Engineer: What is the target, and where is its site?

Analyst: It is a DUF4240 domain-containing protein from Thermoactinomycetaceae, possibly just one domain of it. The site spans strands, loops and helices, mixing hydrophobic side chains with charged ones. Every structure and binding outcome here comes from computation, not experiment.

Engineer: The target sequence is MLAEWLITEYEQNGHLAAEGEVYLPVSAIHEFVKDCVDLNIAIIGLDYVLKQDENFYIRLNSLDCSEILASFTDWNSLVEYCNHIVLSNIEGEQTSENMEYFIPIMIEEFNWRISHLL

The starting minibinder, 76 residues long, is MSYREFKELTGFKVPPGEETEEFRKARKEYLEAVKKAREKGKILSEEEAKPIRKLRREIIKLLLEIARRRLEEARR

Computed backbone of the complex, before any changes:
Amino acid sequence: MLAEWLITEYEQNGHLAAEGEVYLPVSAIHEFVKDCVDLNIAIIGLDYVLKQDENFYIRLNSLDCSEILASFTDWNSLVEYCNHIVLSNIEGEQTSENMEYFIPIMIEEFNWRISHLL
Amino acid sequence: MSYREFKELTGFKVPPGEETEEFRKARKEYLEAVKKAREKGKILSEEEAKPIRKLRREIIKLLLEIARRRLEEARR
């Protein structure tokens, strides 16, 4: 999938976790979102990752847009909406916490078209 | 209703008759795991989060497979 390829472009500046998952640095979020928009990829969810010493801690479902997918009739509008929500969420940063990384959950247009029937 | 509220209320529901046993089992396991994580404040170690994130990915995959079937049927 194109989304999986995009993630690999960020491995050098991210953290490669066990089993090959990449934690992307929060500092890269604007560039990452721009790449997603350019590639027509929707970010439908985020987990935030806190690094404390040598350990990583994950806050699940910090952003989850998956259920609004059926509310849109236009993929480009959905991409713009979801990805703007991501930027707003990151910019708001959960107060009092240093979120250093994020894990995006992404879909492409084909995925959305087949889910539209639900 | 917010998306988070909808998800909590519906638990990743699909139309009746579209649920597979595989989907139902995965949904149950995921919801139980999220409930436990919520009781701990939703911040988990990598080891604790890994199976939950795997279940979430599996549920999304199963939802898309169900939707794909419905799309193909509608195009006939």

If K42E and I52T were adopted in the binder, would they be worth keeping?

Analyst: Not especially; predicted binding barely changes. The mutant reverses a loop charge and puts a small polar residue in helix 2, but neither it nor the start has a reliable placement on the target. The start remains the running best.

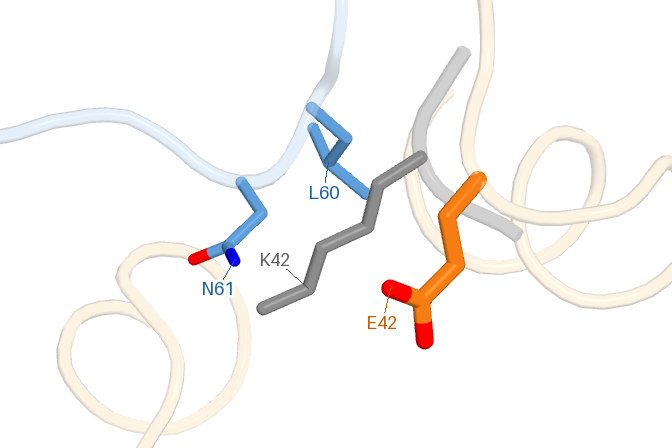
K42E near target L60 and N61, with the old side chain gray, the new one orange and target residues blue. These views use one predicted model apiece and draw its polar contacts as dashes; a bond that most other predictions lack is treated as absent in the text.

Engineer: How would you describe the impact of L44K, R56K and L71Q?

Analyst: Negative, the predictions suggest. Hydrophobic leucines in the binder's strand and helix 2 turn polar, while position 56 stays positive. Without a dependable pose, contacts cannot explain the decline.

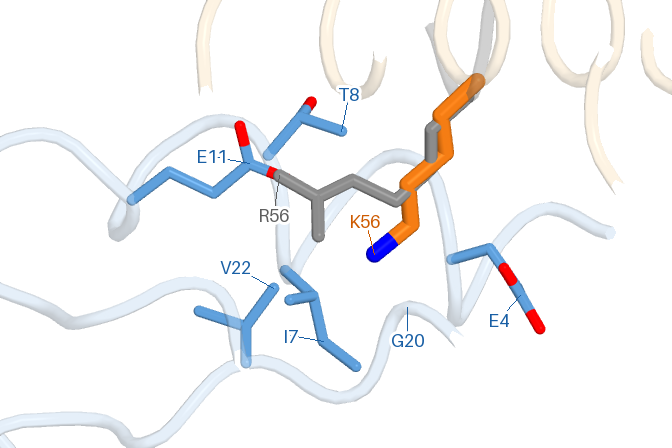
R56K with target E4, I7, T8 and E11, the old binder overlaid on the new pose.

Engineer: Do K42M, L44K and R70F hurt or help?

Analyst: They are predicted to hurt. The strand leucine again becomes lysine, and positive charges in the loop and helix 2 turn hydrophobic. The placement stays uncertain, so the cause does too.

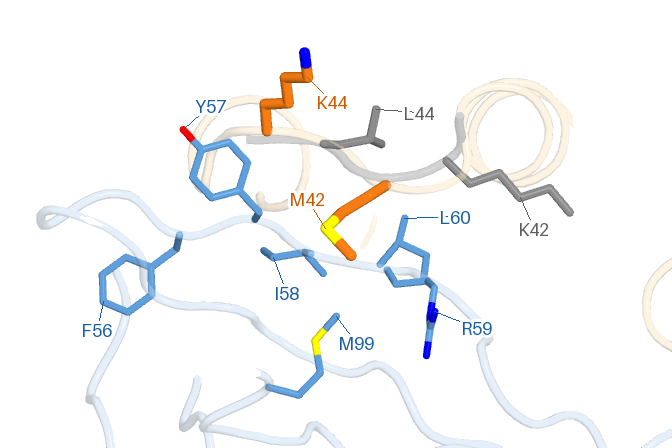
K42M and L44K beside target F56 through L60 and M99.

Engineer: Do E46W, R56Y and R68I strengthen the binder's hold?

Analyst: No, modelled binding gets weaker. Charged residues of helix 2 give way to aromatic or aliphatic ones, yet the added hydrophobic surface yields no clear docking position.

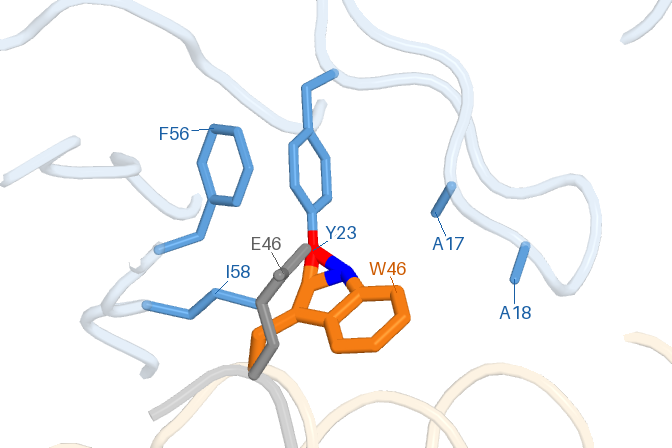
E46W near target A17, Y23, F56 and I58.

Engineer: Is binding lost with E46Q and R56K?

Analyst: Yes, it is expected to decline. These are gentle mutations in helix 2, an acid to its amide and one base to another, and there are no trustworthy contacts to compare.

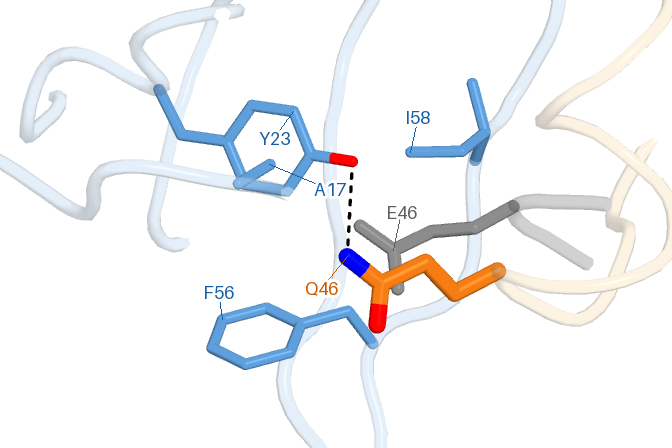
E46Q near target A17, Y23, F56 and I58.

Engineer: Is the binder worse after Y3V and R75A than the running best?

Analyst: No, it is predicted to bind better, and a credible pose appears. Binder V3, in the opening loop, rests against target L63 and I85, while A75, near the end of helix 2, makes no lasting contact. A compact valine may suit that hydrophobic spot better than tyrosine, though the mutations are not tested apart. Both enter the running best.

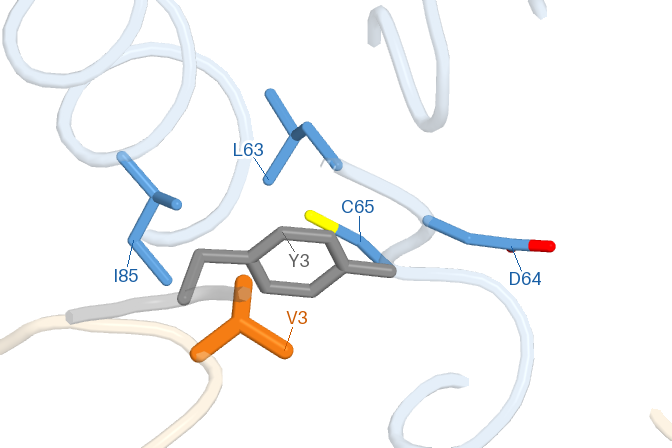
Y3V with target L63, D64, C65 and I85, the old binder overlaid on the new pose.

Engineer: Would K42F and A49L be worth keeping?

Analyst: No, computed binding declines. In the running best, the backbone of binder K42 hydrogen-bonds to that of target L60, and binder A49 in helix 2 sits against target I58. The mutant has no reliable pose. A backbone bond needs no lysine, so that contact alone does not explain the loss.

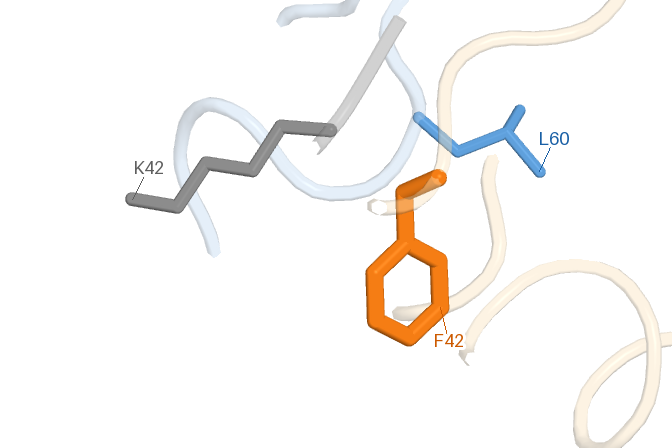
K42F beside target L60.

Engineer: What is the impact of F6W, R27F and R53A?

Analyst: Negative, by the prediction, and the placement becomes uncertain. Before mutation, binder F6 lies against target I68 and Y81, binder R27 in helix 1 has no steady partner, and binder R53 in helix 2 forms salt bridges with target E21 and D47. Alanine cannot pair with those acids, which is one plausible cause.

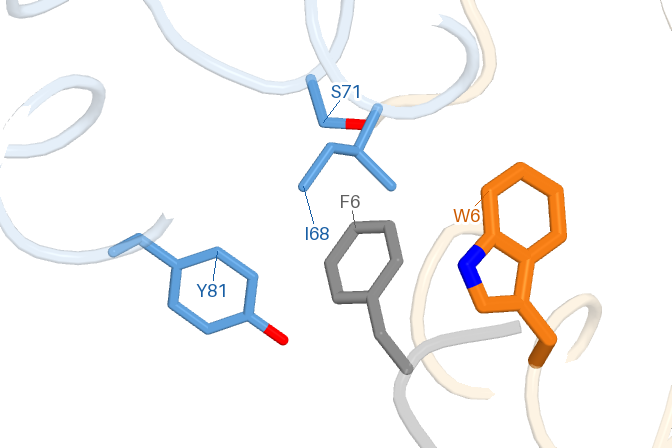
F6W with target I68, S71 and Y81, the mutant overlaid on the earlier pose.

Engineer: Say whether P15R, Y30H and A49P hurt or help.

Analyst: They hurt predicted binding badly, leaving no convincing pose. Binder P15 has no regular contact beforehand, and binder Y30 only grazes target D64. Position 49, though, meets target I58, and a proline there could distort helix 2 right at the interface.

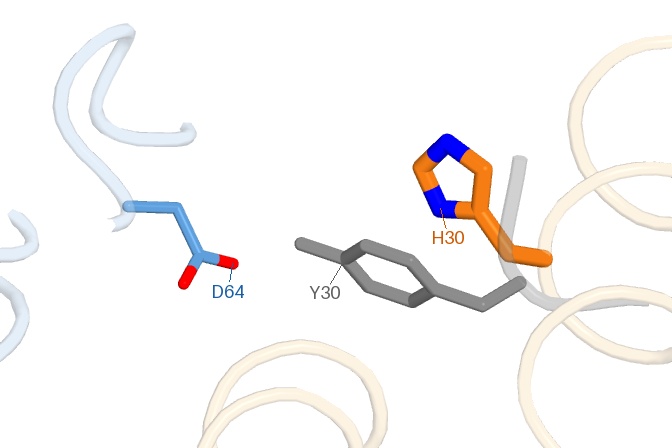
Y30H with target D64, the mutant overlaid on the earlier pose.

Engineer: Do F6L, K50E and R53N strengthen the hold?

Analyst: No, modelled binding gets far weaker and the pose becomes unreliable. Besides shrinking binder F6, the mutant removes the positive charges that pair binder K50 with target E19 and binder R53 with target E21 and D47. Putting an acid opposite this acidic patch probably adds repulsion.

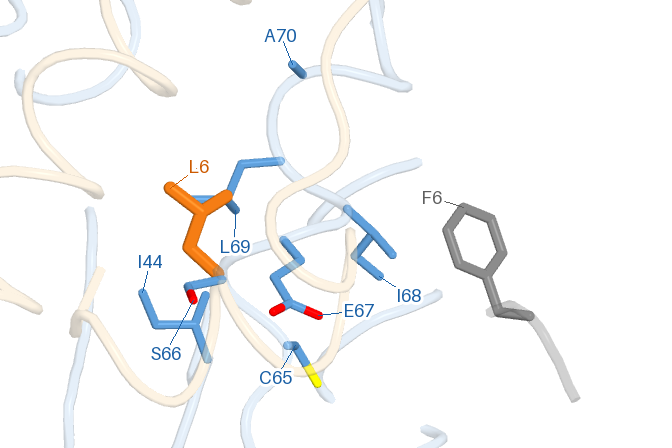
F6L with target I44 and C65 through A70, the mutant overlaid on the earlier pose.

Engineer: Is binding lost with L31F, I52N and R68K?

Analyst: Yes, it is predicted to fall sharply, with no settled placement. In the running best, binder L31 has no steady target contact, while in helix 2, I52 leans on target L60 and R68 on target R113. Asparagine is a poor partner for leucine and may also loosen the binder's fold, but its share is unknown.

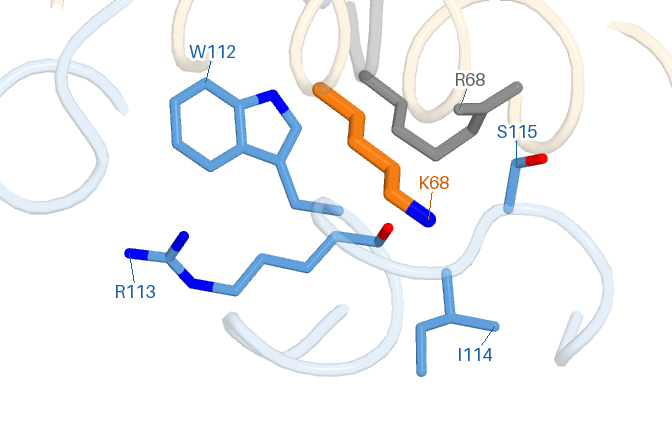
R68K with target W112 through S115, the mutant overlaid on the earlier pose.

Engineer: Is the binder worse after F6L, R56N and L63M?

Analyst: Yes, it is expected to bind worse, and its pose is in doubt. Binder F6 shrinks again, and binder L63, which touches target S66 and L69, becomes more flexible. Binder R56 bridges to target D47 and lies along target I105; short, neutral asparagine is unlikely to fill both roles.

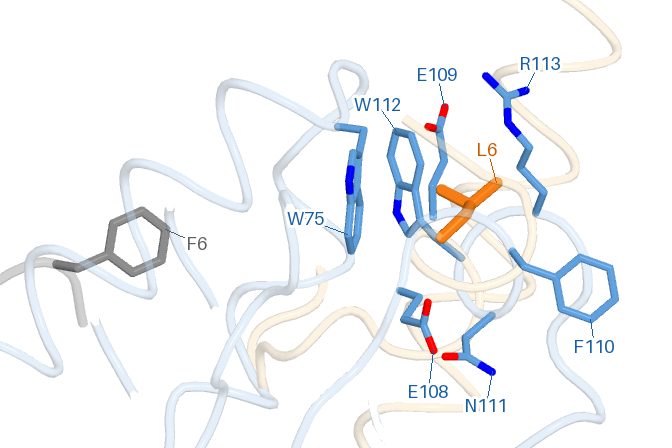
F6L with target W75 and E108 through R113, the mutant overlaid on the earlier pose.

Engineer: Would K50E, I52K and L71A be worth adopting?

Analyst: No, predicted binding declines steeply and no dependable pose remains. All lie in helix 2. The charge facing target E19 is reversed, the isoleucine against target L60 becomes charged, and the leucine against target R113 is trimmed. Any of these could contribute.

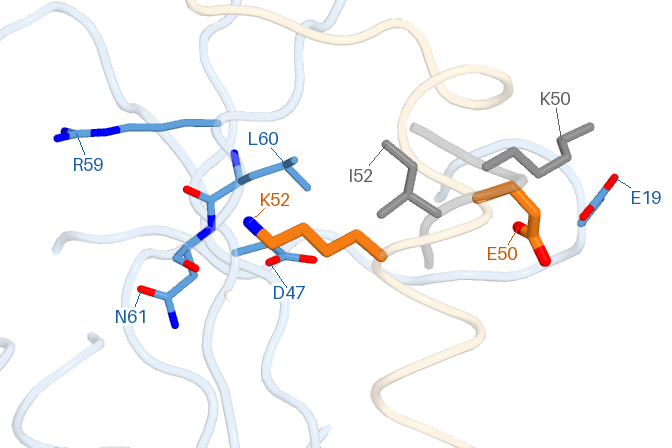
I52K and K50E with target E19, D47, R59, L60 and N61, the mutant overlaid on the earlier pose.

Engineer: How would you describe the impact of F6M and K7A?

Analyst: Negligible, as modelled. These binder loop positions lose their contacts, F6 with target I68 and Y81, and K7 its faint ones with target D64 and E67. Binder L71 picks up target T73. That loop packing seems dispensable, and the running best stays.

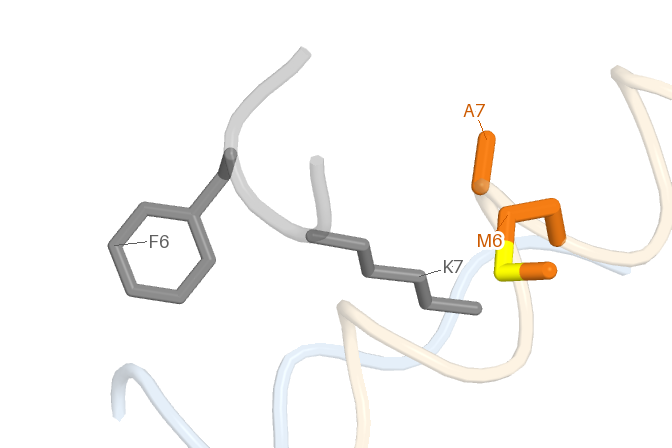
F6M and K7A, the old binder overlaid on the new pose, with no target residue near enough to draw.

Engineer: Do R4F, F12L and A49M hurt or help?

Analyst: They help predicted binding greatly. Binder position 4 still has no steady partner, and position 12 still only brushes target E67. Binder M49, however, reaches target L60 as well as I58. The pose shifts: binder V34 and R38 meet target L60 as binder L44 and I52 leave it, binder R56 gains a salt bridge to target D64, and binder F6 leaves target I68.

Methionine's flexible chain may fit where leucine and proline do not, but no mutant isolates it. All three mutations join the running best.

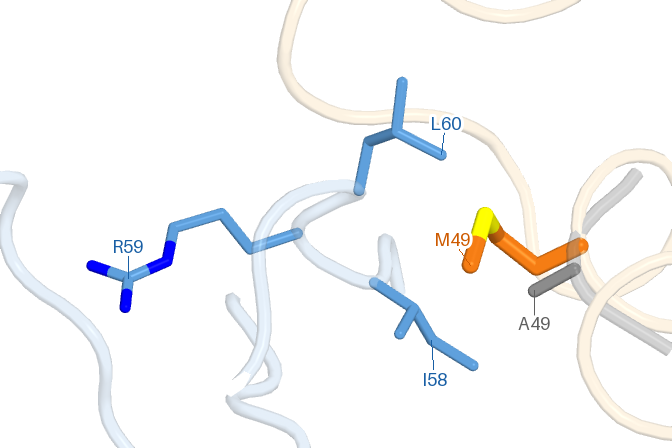
A49M beside target I58, R59 and L60.

Engineer: Do P15W, I43Y and I66Y strengthen the hold?

Analyst: No, computed binding stays roughly level, so they are left out. In the binder's strand, Y43 keeps target Y57 and R59, adds target L50 and M99, and hydrogen-bonds to target E97. Binder Y66 keeps target A70, which binder A67 now touches too. But binder R70 loses its hydrogen bond to that residue's backbone, and position 15 loses light contact with target A70 and S71. Gains and losses may cancel.

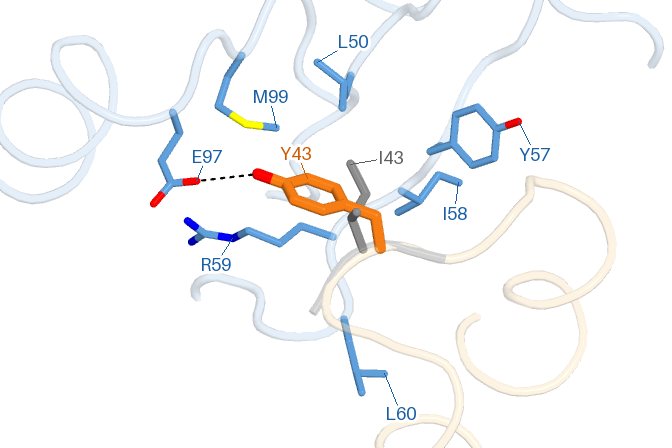
I43Y among target L50, Y57, R59, E97 and M99.

Engineer: Is binding lost with T10L, E65D and L71A?

Analyst: Yes, the predicted drop is large, and the pose moves. Binder L71 lies against target T73, W112 and R113, whereas alanine only grazes target L117. Binder position 65 has no steady contact either way. Binder L10 goes from a threonine skimming target D64 and E67 to engaging target I44, I105 and the S66 backbone.

Despite other new contacts, binder R56 loses target D64, binder I60 loses target I44, and binder L63 loses target S66. The loop may be competing with helix 2 just as the helix loses an anchor.

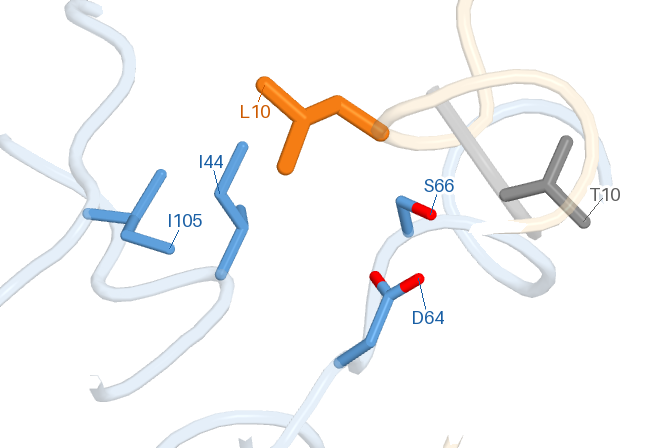
T10L with target I44, D64, S66 and I105, the old binder overlaid on the new pose.

Engineer: Is the binder worse after L64I and L71R?

Analyst: No, it is predicted to bind about the same. Binder position 64 keeps target W112 but trades target L69 and I107 for S115 and L118. Binder R71 gives up target T73, stays against target W112 and R113, and hydrogen-bonds to the W112 backbone, perhaps offsetting the like charge of R113. Binder V14 and F23 also reach target E67, and binder E65 bonds to target S115. The running best is unchanged.

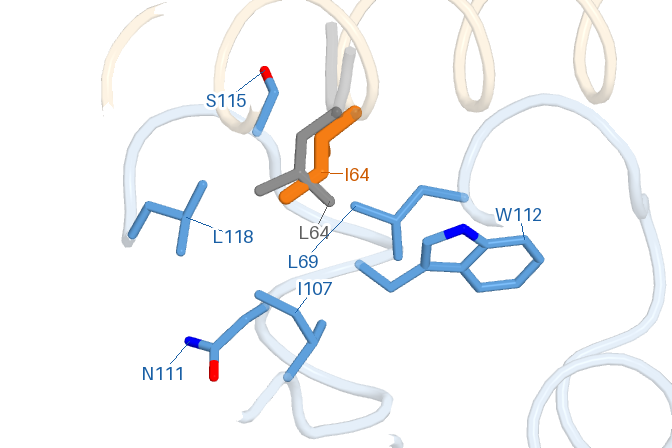
L64I among target L69, I107, W112, S115 and L118.

Engineer: Which design is best overall?

Analyst: The one carrying Y3V, R4F, F12L, A49M and R75A, with a confidently modelled interface and far better predicted binding than the start. Its sequence is MSVFEFKELTGLKVPPGEETEEFRKARKEYLEAVKKAREKGKILSEEEMKPIRKLRREIIKLLLEIARRRLEEAAR

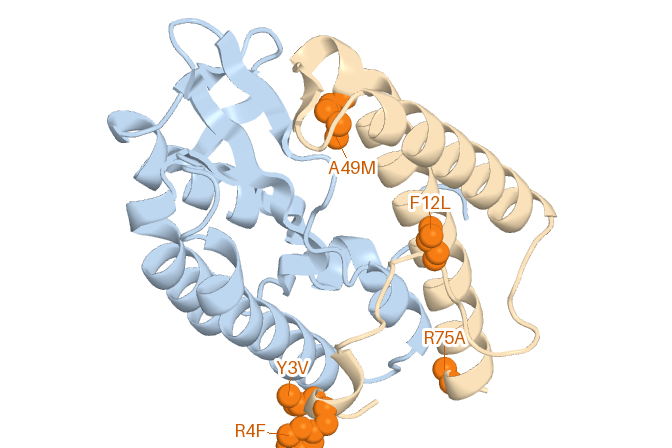
The final complex, target pale blue and binder pale orange, with side chains that differ from the start as orange spheres.

Engineer: What does this target want from a binder?

Analyst: The predictions favor backbone pairing of binder K42 and L44 with target L60 and I58, backed by a flexible hydrophobic residue at binder 49. Along helix 2, they favor positive side chains at 50, 53 and 56, facing target E19, E21, D47 and D64. Farther along, they favor aliphatic residues at binder 60, 63 and 64, over a surface that includes target I44, S66, L69, I105 and W112. Binder 71 seems to need a long side chain, leucine or arginine, against target W112 and R113.

Since the mutations come in groups, the cautions are inferences. The predictions disfavor reversing the binder's charge at 50, removing it at 53 or 56, proline at 49, asparagine or lysine at 52, and alanine at 71. Extra contacts alone do not reliably improve modelled binding, especially when they come at the expense of helix 2.